Engineer: A proline in a target loop sits cupped by the side chains of the binder, a nanobody. The target is a nuclear transport factor 2 family protein from Sphaerisporangium.

Target sequence: MDVIERYFQVAQRQDHEGVAACFSEDGVVVDEGRAYRGRPEIQGWREATAGTWTYTVTVLDTEHLGGQEYKAHTLVRGDFPGGEVKLTFRFTLRDGLIARLHIGEQP

Starting nanobody: QVQLVESGGGLVQAGGSLRLSCAASGIIINPLINAWYRQDPGKQRALVARITESGDTAYDDSVKGRFTISRDNAKNTVHLQMNSLKPEDTAVYYCNAVRIMAKNDYWGQGTQVTVSS

A model of the two together, with the target as the first chain:
């Protein structure tokens, strides 16, 4: 199972430590304009409890962009405004781990 | 300090128009879901319109064709253009910005819209 498949699996079952373990030690998540650097901050990002909505993420397709870059197109459903949104997850891999994940429109 | 500040509300006759604005500071709102809600006395806030980072919009059925949500990324503002206003549109309108994955959101203080017959 590749690390991208593992990321979505552990995230779906809310295994927050498992999510952080998918990243390199110095890995970065950029989520909706906010950055989380290193495994402790990434685990904290997954453990955030400020809002109370639940959501599910469905991977619609995955695209290899060249080199170690991959993009997953997803549909996210939940009780946030509008009930659903399409989000793009862009992964940069290094040594079989995620070095960078960007969620949302790419710069 | 994150702050959302609504403006543009007021008293207007039925059939008239208002443009609500939501100015954001301390946060860049473009990557978030931006929404307008309304609240009637004694009721929960109800979604009126929302816009996503990609620009996709959704509206409550009662306002489709009359209201338009938009975002000005350069000014870090969200707008609600309210046309063909009806007395039943009278409510307090709130600006909302949402981080889905982090389960976090921000709210403005609200602005009153009153539509007289």
């Amino acid at each position: 199972m590749d690390v991208i498949e593992r990321y979505f699996q552990v995230a779906q079952r809310q295994d927050h430590e498992g999510v952080a373990a998918c990243f390199s030690e110095d890995g970065v998540v950029v989520d909706e304009g906010r950055a989380y650097r290193g495994r402790p901050e990434i685990q904290g990002w997954r453990e955030a409890t400020a809002g109370t909505w639940t959501y599910t993420v469905t991977v619609l397709d995955t695209e290899h962009l060249g080199g170690q870059e991959y993009k997953a197109h997803t549909l996210v459903r939940g009780d946030f405004p509008g009930g659903e949104v399409k989000l793009t997850f862009r992964f940069t891999l290094r040594d079989g781990l995620i070095a960078r994940l960007h969620i949302g429109e790419q710069p | 300090q994150v702050q959302l500040v609504e403006s543009g509300g007021g008293l207007v006759q039925a059939g008239g128009s208002l443009r609500l604005s939501c100015a954001a500071s301390g946060i860049i709102i473009n990557p978030l879901i931006n929404a307008w809600y309304r609240q009637d006395p004694g009721k929960q806030r109800a979604l009126v319109a929302r816009i996503t980072e990609s620009g996709d919009t959704a509206y409550d059925d009662s306002v489709k064709g009359r209201f338009t949500i938009s975002r000005d990324n350069a000014k870090n503002t969200v707008h609600l253009q309210m046309n063909s206003l009806k007395p039943e549109d009278t409510a307090v309108y709130y600006c909302n910005a949402v981080r889905i994955m982090a389960k976090n959101d921000y709210w403005g203080q609200g602005t009153q819209v009153t539509v007289s017959s």

Analyst: That is target P81. Numbering is sequential along each chain, with no antibody scheme. The structures and binding effects, however plausible, are computed rather than measured.

Engineer: Binder P31 in CDR1 rests on target E32 and G33. In CDR3, I100 meets target F80 and V85, and N104 meets target A50. Should P31D/I100V/N104G be avoided?

Analyst: Yes, predicted binding drops sharply. V100 loses target V85 and the backbone hydrogen bonds to E32 and W53, D31 keeps only target E32, and G104 has no steady partner. CDR3 may be seated less securely.

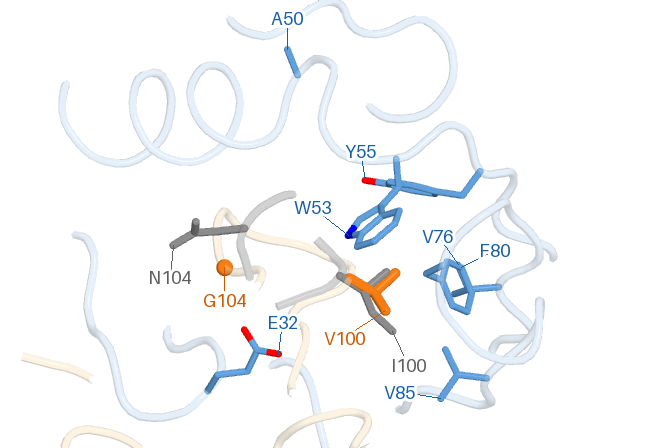
I100V and N104G near target A50, F80 and V85, with old side chains gray, new ones orange and target residues blue. In every panel, a dashed line is a polar contact in that particular model; a bond that most other predictions lack is treated as absent in the text.

Engineer: Binder D105, beside N104, lies against target W53. Will the target be bound less tightly after P31K/N104Y/D105L?

Analyst: Yes, less tightly, by prediction. K31 and L105 keep the old partners, but Y104 only grazes target W53. Binder R50 also loses its hydrogen bond to target E84, which may contribute.

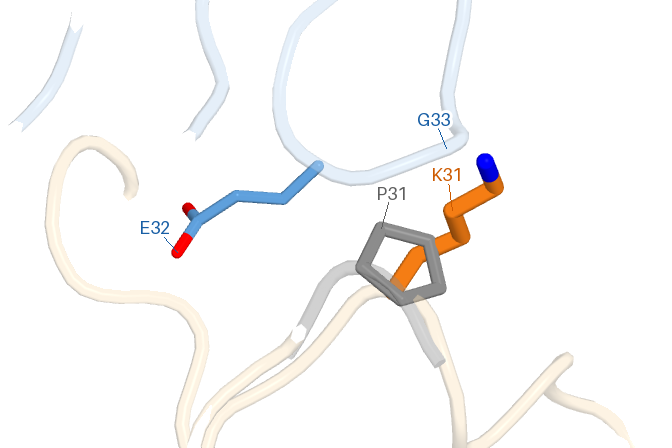
P31K beside target E32 and G33.

Engineer: R50, in CDR2, hydrogen-bonds to the backbone of target P81 and E84. Could P31S/R50D/N104I boost affinity?

Analyst: No, predicted binding falls steeply, and no reliable binding mode emerges. Aspartate cannot donate arginine's hydrogen bonds, a plausible cause, though the other mutations may matter too.

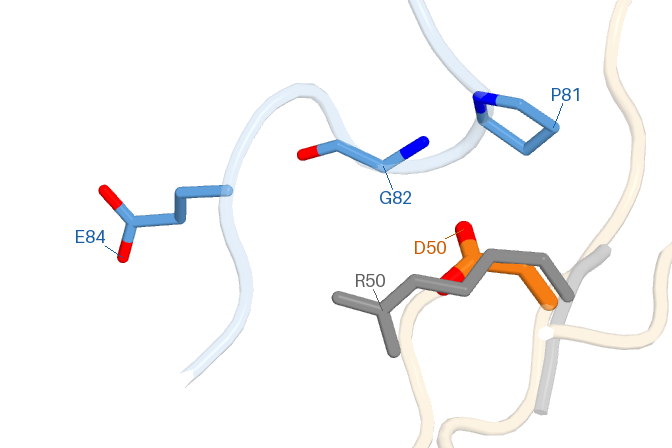
R50D with target P81, G82 and E84.

Engineer: In CDR3, M101 sits among target D31, Y55, V76, L87 and I103, while A102 skims target W45. Tell me what M101R/A102M/D105N does to affinity.

Analyst: It lowers predicted affinity. R101 forms a salt bridge with target D31 but leaves the hydrophobic pocket, probably a poor trade. M102 meets target E32 and R34, and N105 stays on target W53.

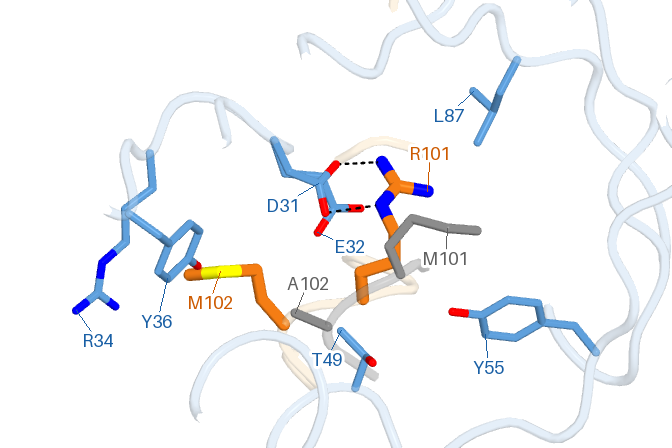
M101R and A102M among target D31, E32, Y55 and L87.

Engineer: Binder E53, in CDR2, bonds to the backbone of target E105, and K103 lies along target G51, W53 and Y55. Does binding survive E53K/K103D intact?

Analyst: No, it is predicted to weaken. K53 bonds to target E105 through its own backbone, but D103 merely brushes target T49 and T52. Aspartate may be too short to cover the aromatic rings.

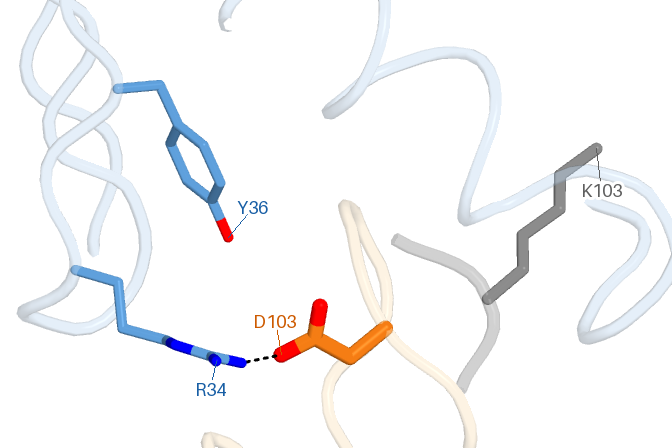
K103D near target R34 and Y36, with the old binder overlaid on the new pose.

Engineer: Should I expect K103R/N104R, at those rings and target A50, to leave binding intact or change it?

Analyst: Expect it to stay about level, so the parent sequence is still the starting one. R103 contacts target T52 and Y55, while R104 nears the like-charged target R34, apparently at little net cost.

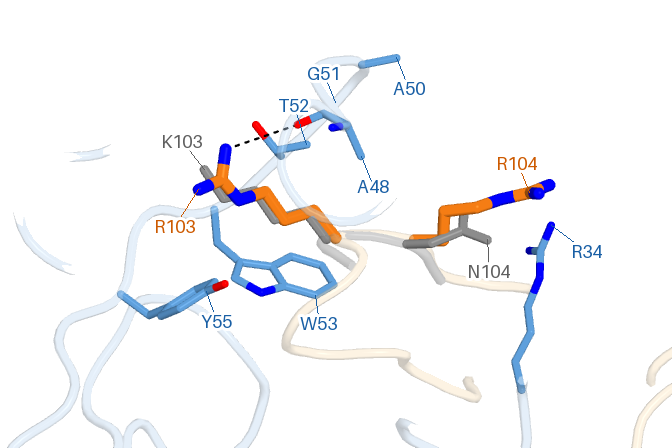
K103R and N104R with target R34, T52, W53 and Y55.

Engineer: Should M101L/K103R/N104R, which also replaces the methionine in the pocket, be avoided?

Analyst: No, it boosts predicted binding and becomes the parent sequence. L101 nestles against target Y55, L87, F89 and I103, and R103 against target T49, W53 and Y55. The arginines alone are neutral, so leucine makes the difference here, perhaps because its branched shape fits the pocket better.

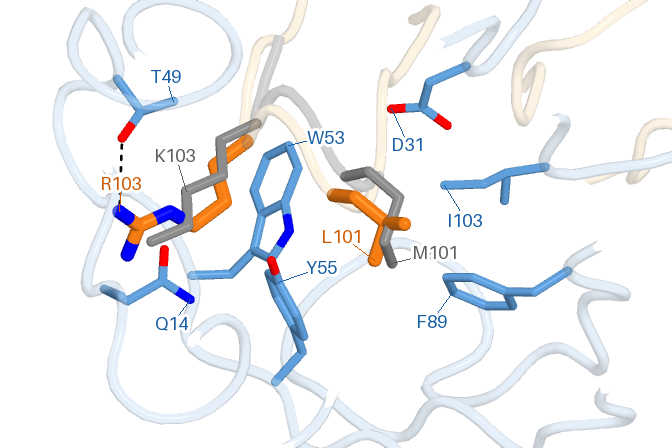
M101L and K103R with target W53, Y55, F89 and I103.

Engineer: In CDR3, R99 bonds to the backbone of target E32 and leans on R34, while A102 makes only glancing contacts. Will the target be bound less tightly after R99N/A102V?

Analyst: Yes, far less tightly in the model. N99 bonds to target D31 and E32, and V102 meets target W45. However, binder P31 loses its packing and I100 its bond to target E32, suggesting a costly shift of the loops.

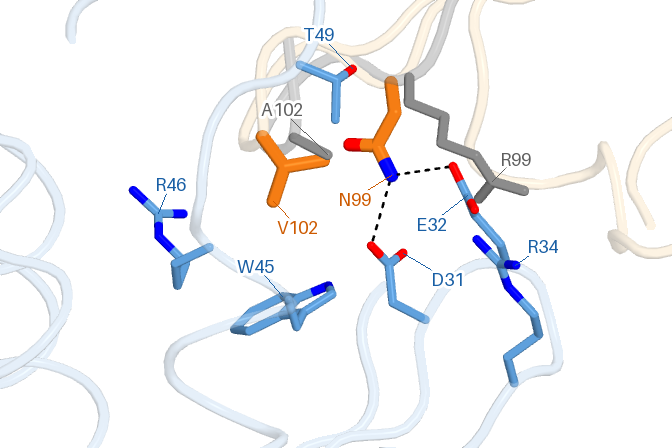
R99N and A102V near target D31, E32, R34 and W45.

Engineer: Binder E53 contacts target E105, and R103 covers target T49, W53 and Y55. Could E53R/R103S boost affinity?

Analyst: No, it is expected to reduce binding. R53 makes a backbone bond to target E105, but S103 touches only target T52. Lost aromatic packing may again be responsible.

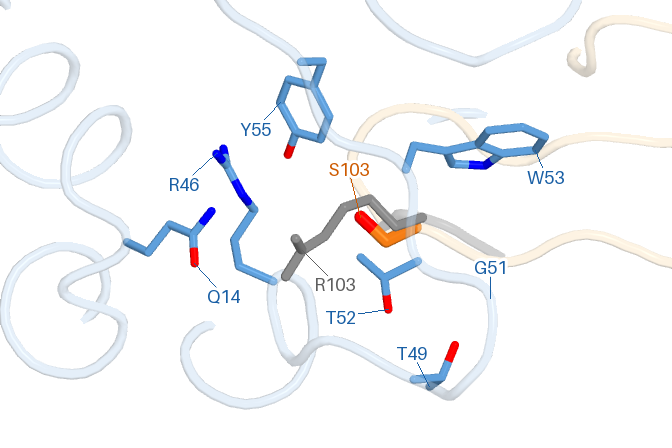
R103S with target T49, T52, W53 and Y55.

Engineer: In CDR1, I33 touches target F80 and P81, while binder D105 sits on target W53. What does I33L/D105S do to affinity?

Analyst: It raises predicted affinity, and this variant becomes the parent sequence. L33 keeps target P81, S105 keeps target W53, and R103 gains a bond to the backbone of target R46. That bond may help, but neither mutation can be credited alone.

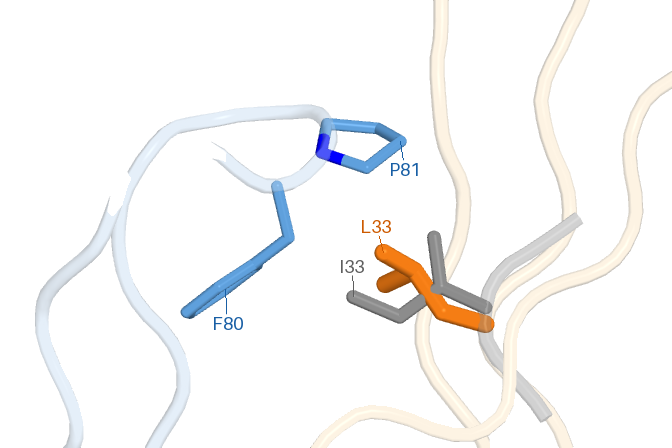
I33L beside target F80 and P81.

Engineer: Binder L32 grazes target E32, R50 holds target P81 and E84, and R99 holds target E32 and R34. Does binding survive L32V/R50Q/R99D intact?

Analyst: No, it weakens greatly in the prediction, which gives no dependable placement. Removing both arginines may sacrifice their bonds to the target backbone.

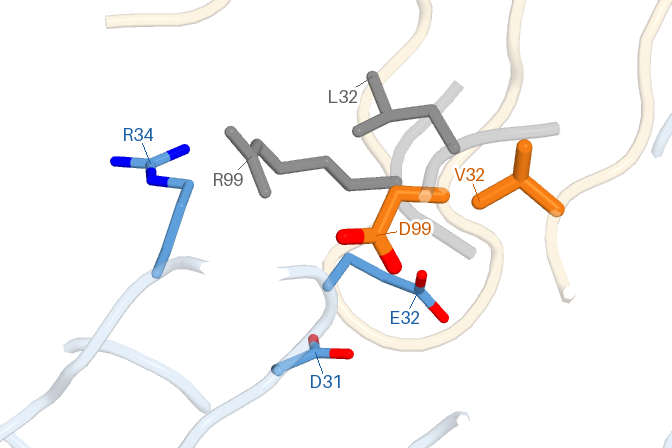
R99D and L32V near target D31, E32 and R34.

Engineer: Neither N34 in CDR1 nor D56 in CDR2 steadily touches the target. Should I expect N34L/D56S to leave binding intact or change it?

Analyst: Expect a change for the better, and both mutations join the parent sequence. Neither new residue makes steady contact. Binder T52 trades target V85 for a hydrogen bond to E105, but that bond also appears in poorer variants, so the contacts don't explain the gain.

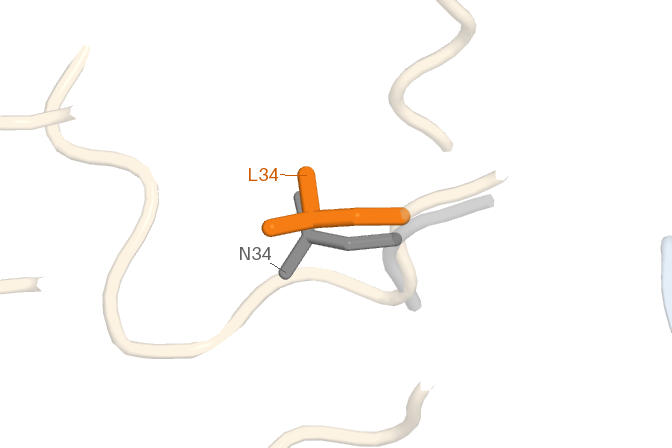
N34L, with no target residue close enough to draw.

Engineer: Binder S54 hydrogen-bonds to target E105, L32 grazes target E32, and A102 skims target Y36 and W45. Should L32N/S54N/A102W be avoided?

Analyst: Yes, computed binding drops sharply, leaving the complex uncertain. Tryptophan may be too bulky for alanine's space, though its effect isn't isolated.

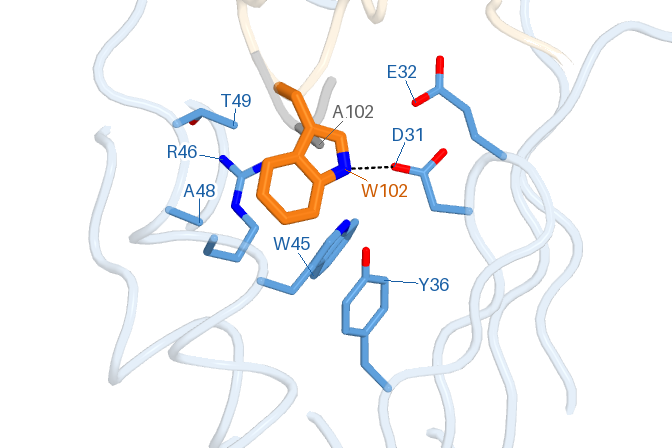
A102W among target D31, Y36, W45 and R46.

Engineer: With S54 on target E105 and L101 in the pocket, will the target be bound less tightly after S54R/L101E?

Analyst: Yes, far less tightly by prediction, with no convincing arrangement. Burying glutamate's charge among hydrophobic side chains is probably costly, and arginine may disrupt serine's bonds.

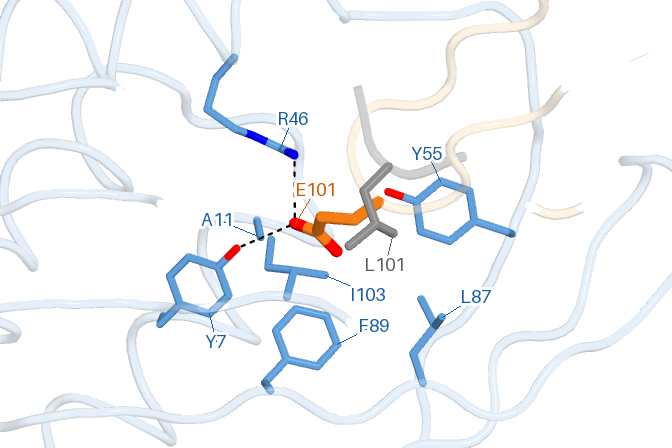
L101E with target Y55, L87, F89 and I103.

Engineer: Binder T52 bonds to target E105, and R99 to the backbone of target E32. Could T52N/R99K boost affinity?

Analyst: No, modelled binding is much weaker, and the binder's position is unclear. Both mutations look mild, but these hydrogen bonds may need precise geometry.

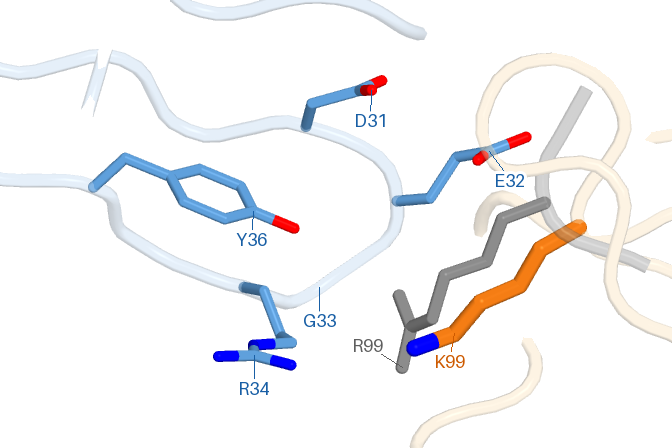
R99K near target E32, G33 and R34.

Engineer: Binder E53 sits near the like charge of target E105. Tell me what E53R/R99K does to affinity.

Analyst: It lowers predicted affinity. R53 rests on target E105, while K99 touches target E32 without arginine's hydrogen bond, which may outweigh any charge relief. The milder loss hints that T52N contributes to the previous result.

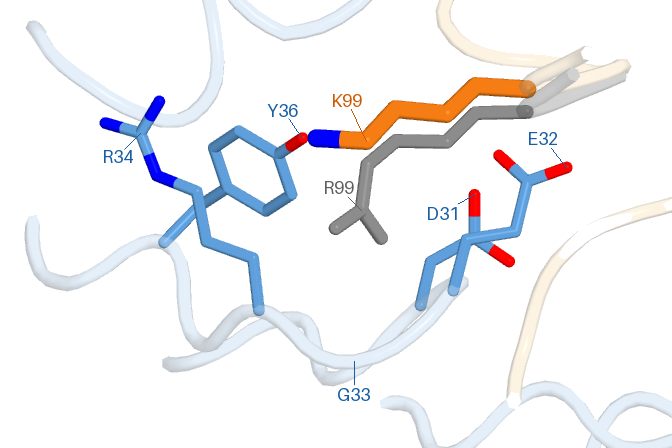
R99K with target D31, E32 and R34.

Engineer: Binder I100 touches target F80 and V85. R103 bonds to target Q14 and T49, and R104 to the backbone of target E47. Does binding survive I100V/R103Q/R104E intact?

Analyst: No, it is predicted to weaken. Q103 retains the aromatic packing and E104 forms a salt bridge with target R34, but those arginine bonds disappear and V100 again misses target V85. Either loss could matter.

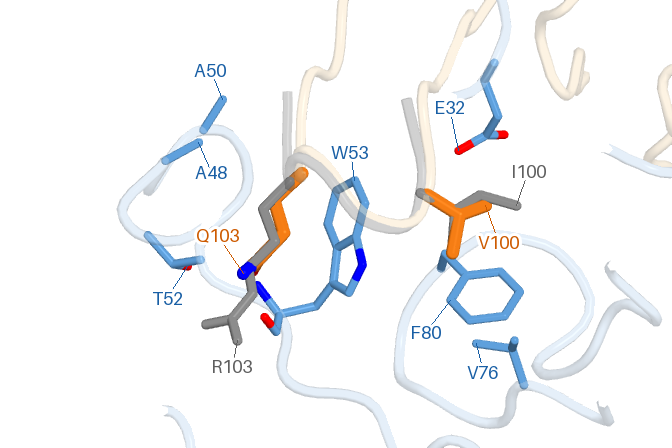
R103Q and I100V near target E32, W53 and F80.

Engineer: Binder L33 rests on target P81, L101 fills the pocket, and R103 covers target W53 and Y55. Should I expect L33W/L101E/R103S to leave binding intact or change it?

Analyst: Expect a large change for the worse, with no trustworthy pose. A charged residue in the pocket and a short one at 103 are again suspects, and tryptophan may crowd the target's proline.

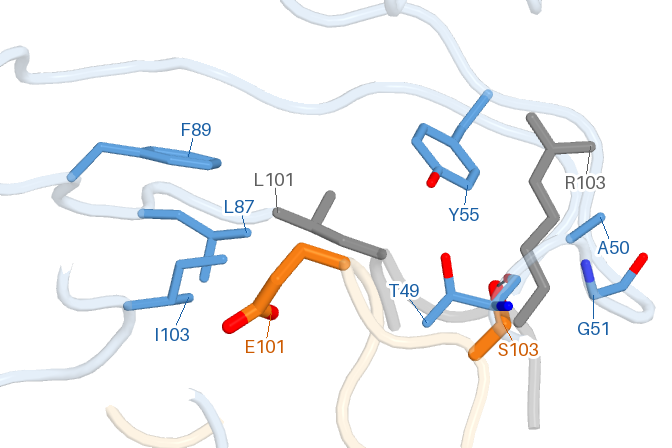
L101E and R103S with target T49, Y55, L87 and F89.

Engineer: Which design is best overall?

Analyst: The one carrying I33L/N34L/D56S/M101L/K103R/N104R/D105S. It is predicted to bind far better than the start, with a confidently modelled interface.

Final sequence: QVQLVESGGGLVQAGGSLRLSCAASGIIINPLLLAWYRQDPGKQRALVARITESGSTAYDDSVKGRFTISRDNAKNTVHLQMNSLKPEDTAVYYCNAVRILARRSYWGQGTQVTVSS

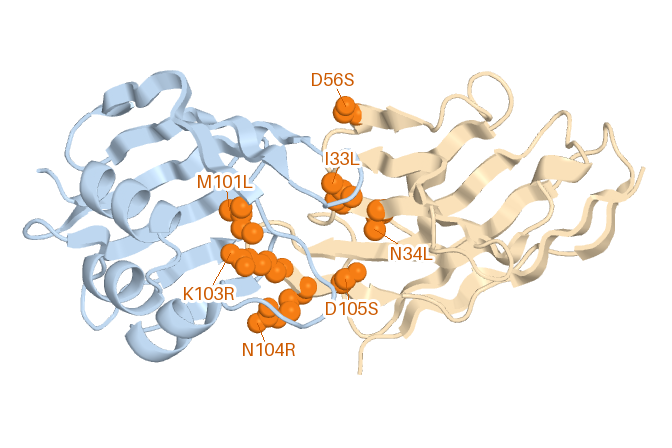
The final complex, with the target pale blue, the binder pale orange and side chains that differ from the start as orange spheres.

Engineer: What does this target want from a binder?

Analyst: The predictions favor a hydrophobic CDR3 tip, with leucine at 101 in the pocket of target Y55, V76, L87, F89 and I103, and isoleucine at 100 reaching target F80 and V85. Around it, they favor arginine at 103 across target W53 and Y55, and arginines at 50 and 99 bonding to the target backbone at E84 and E32. Binder L33, A35, Y37, L47 and V98 enclose target P81, while the small hydroxyl residues T52 and S54 engage target E105.

They disfavor variants with a charge at 101, a short side chain at 103, added bulk at 102, or a replacement for R50 or R99. Because these mutations come in combinations, each individual preference remains an inference.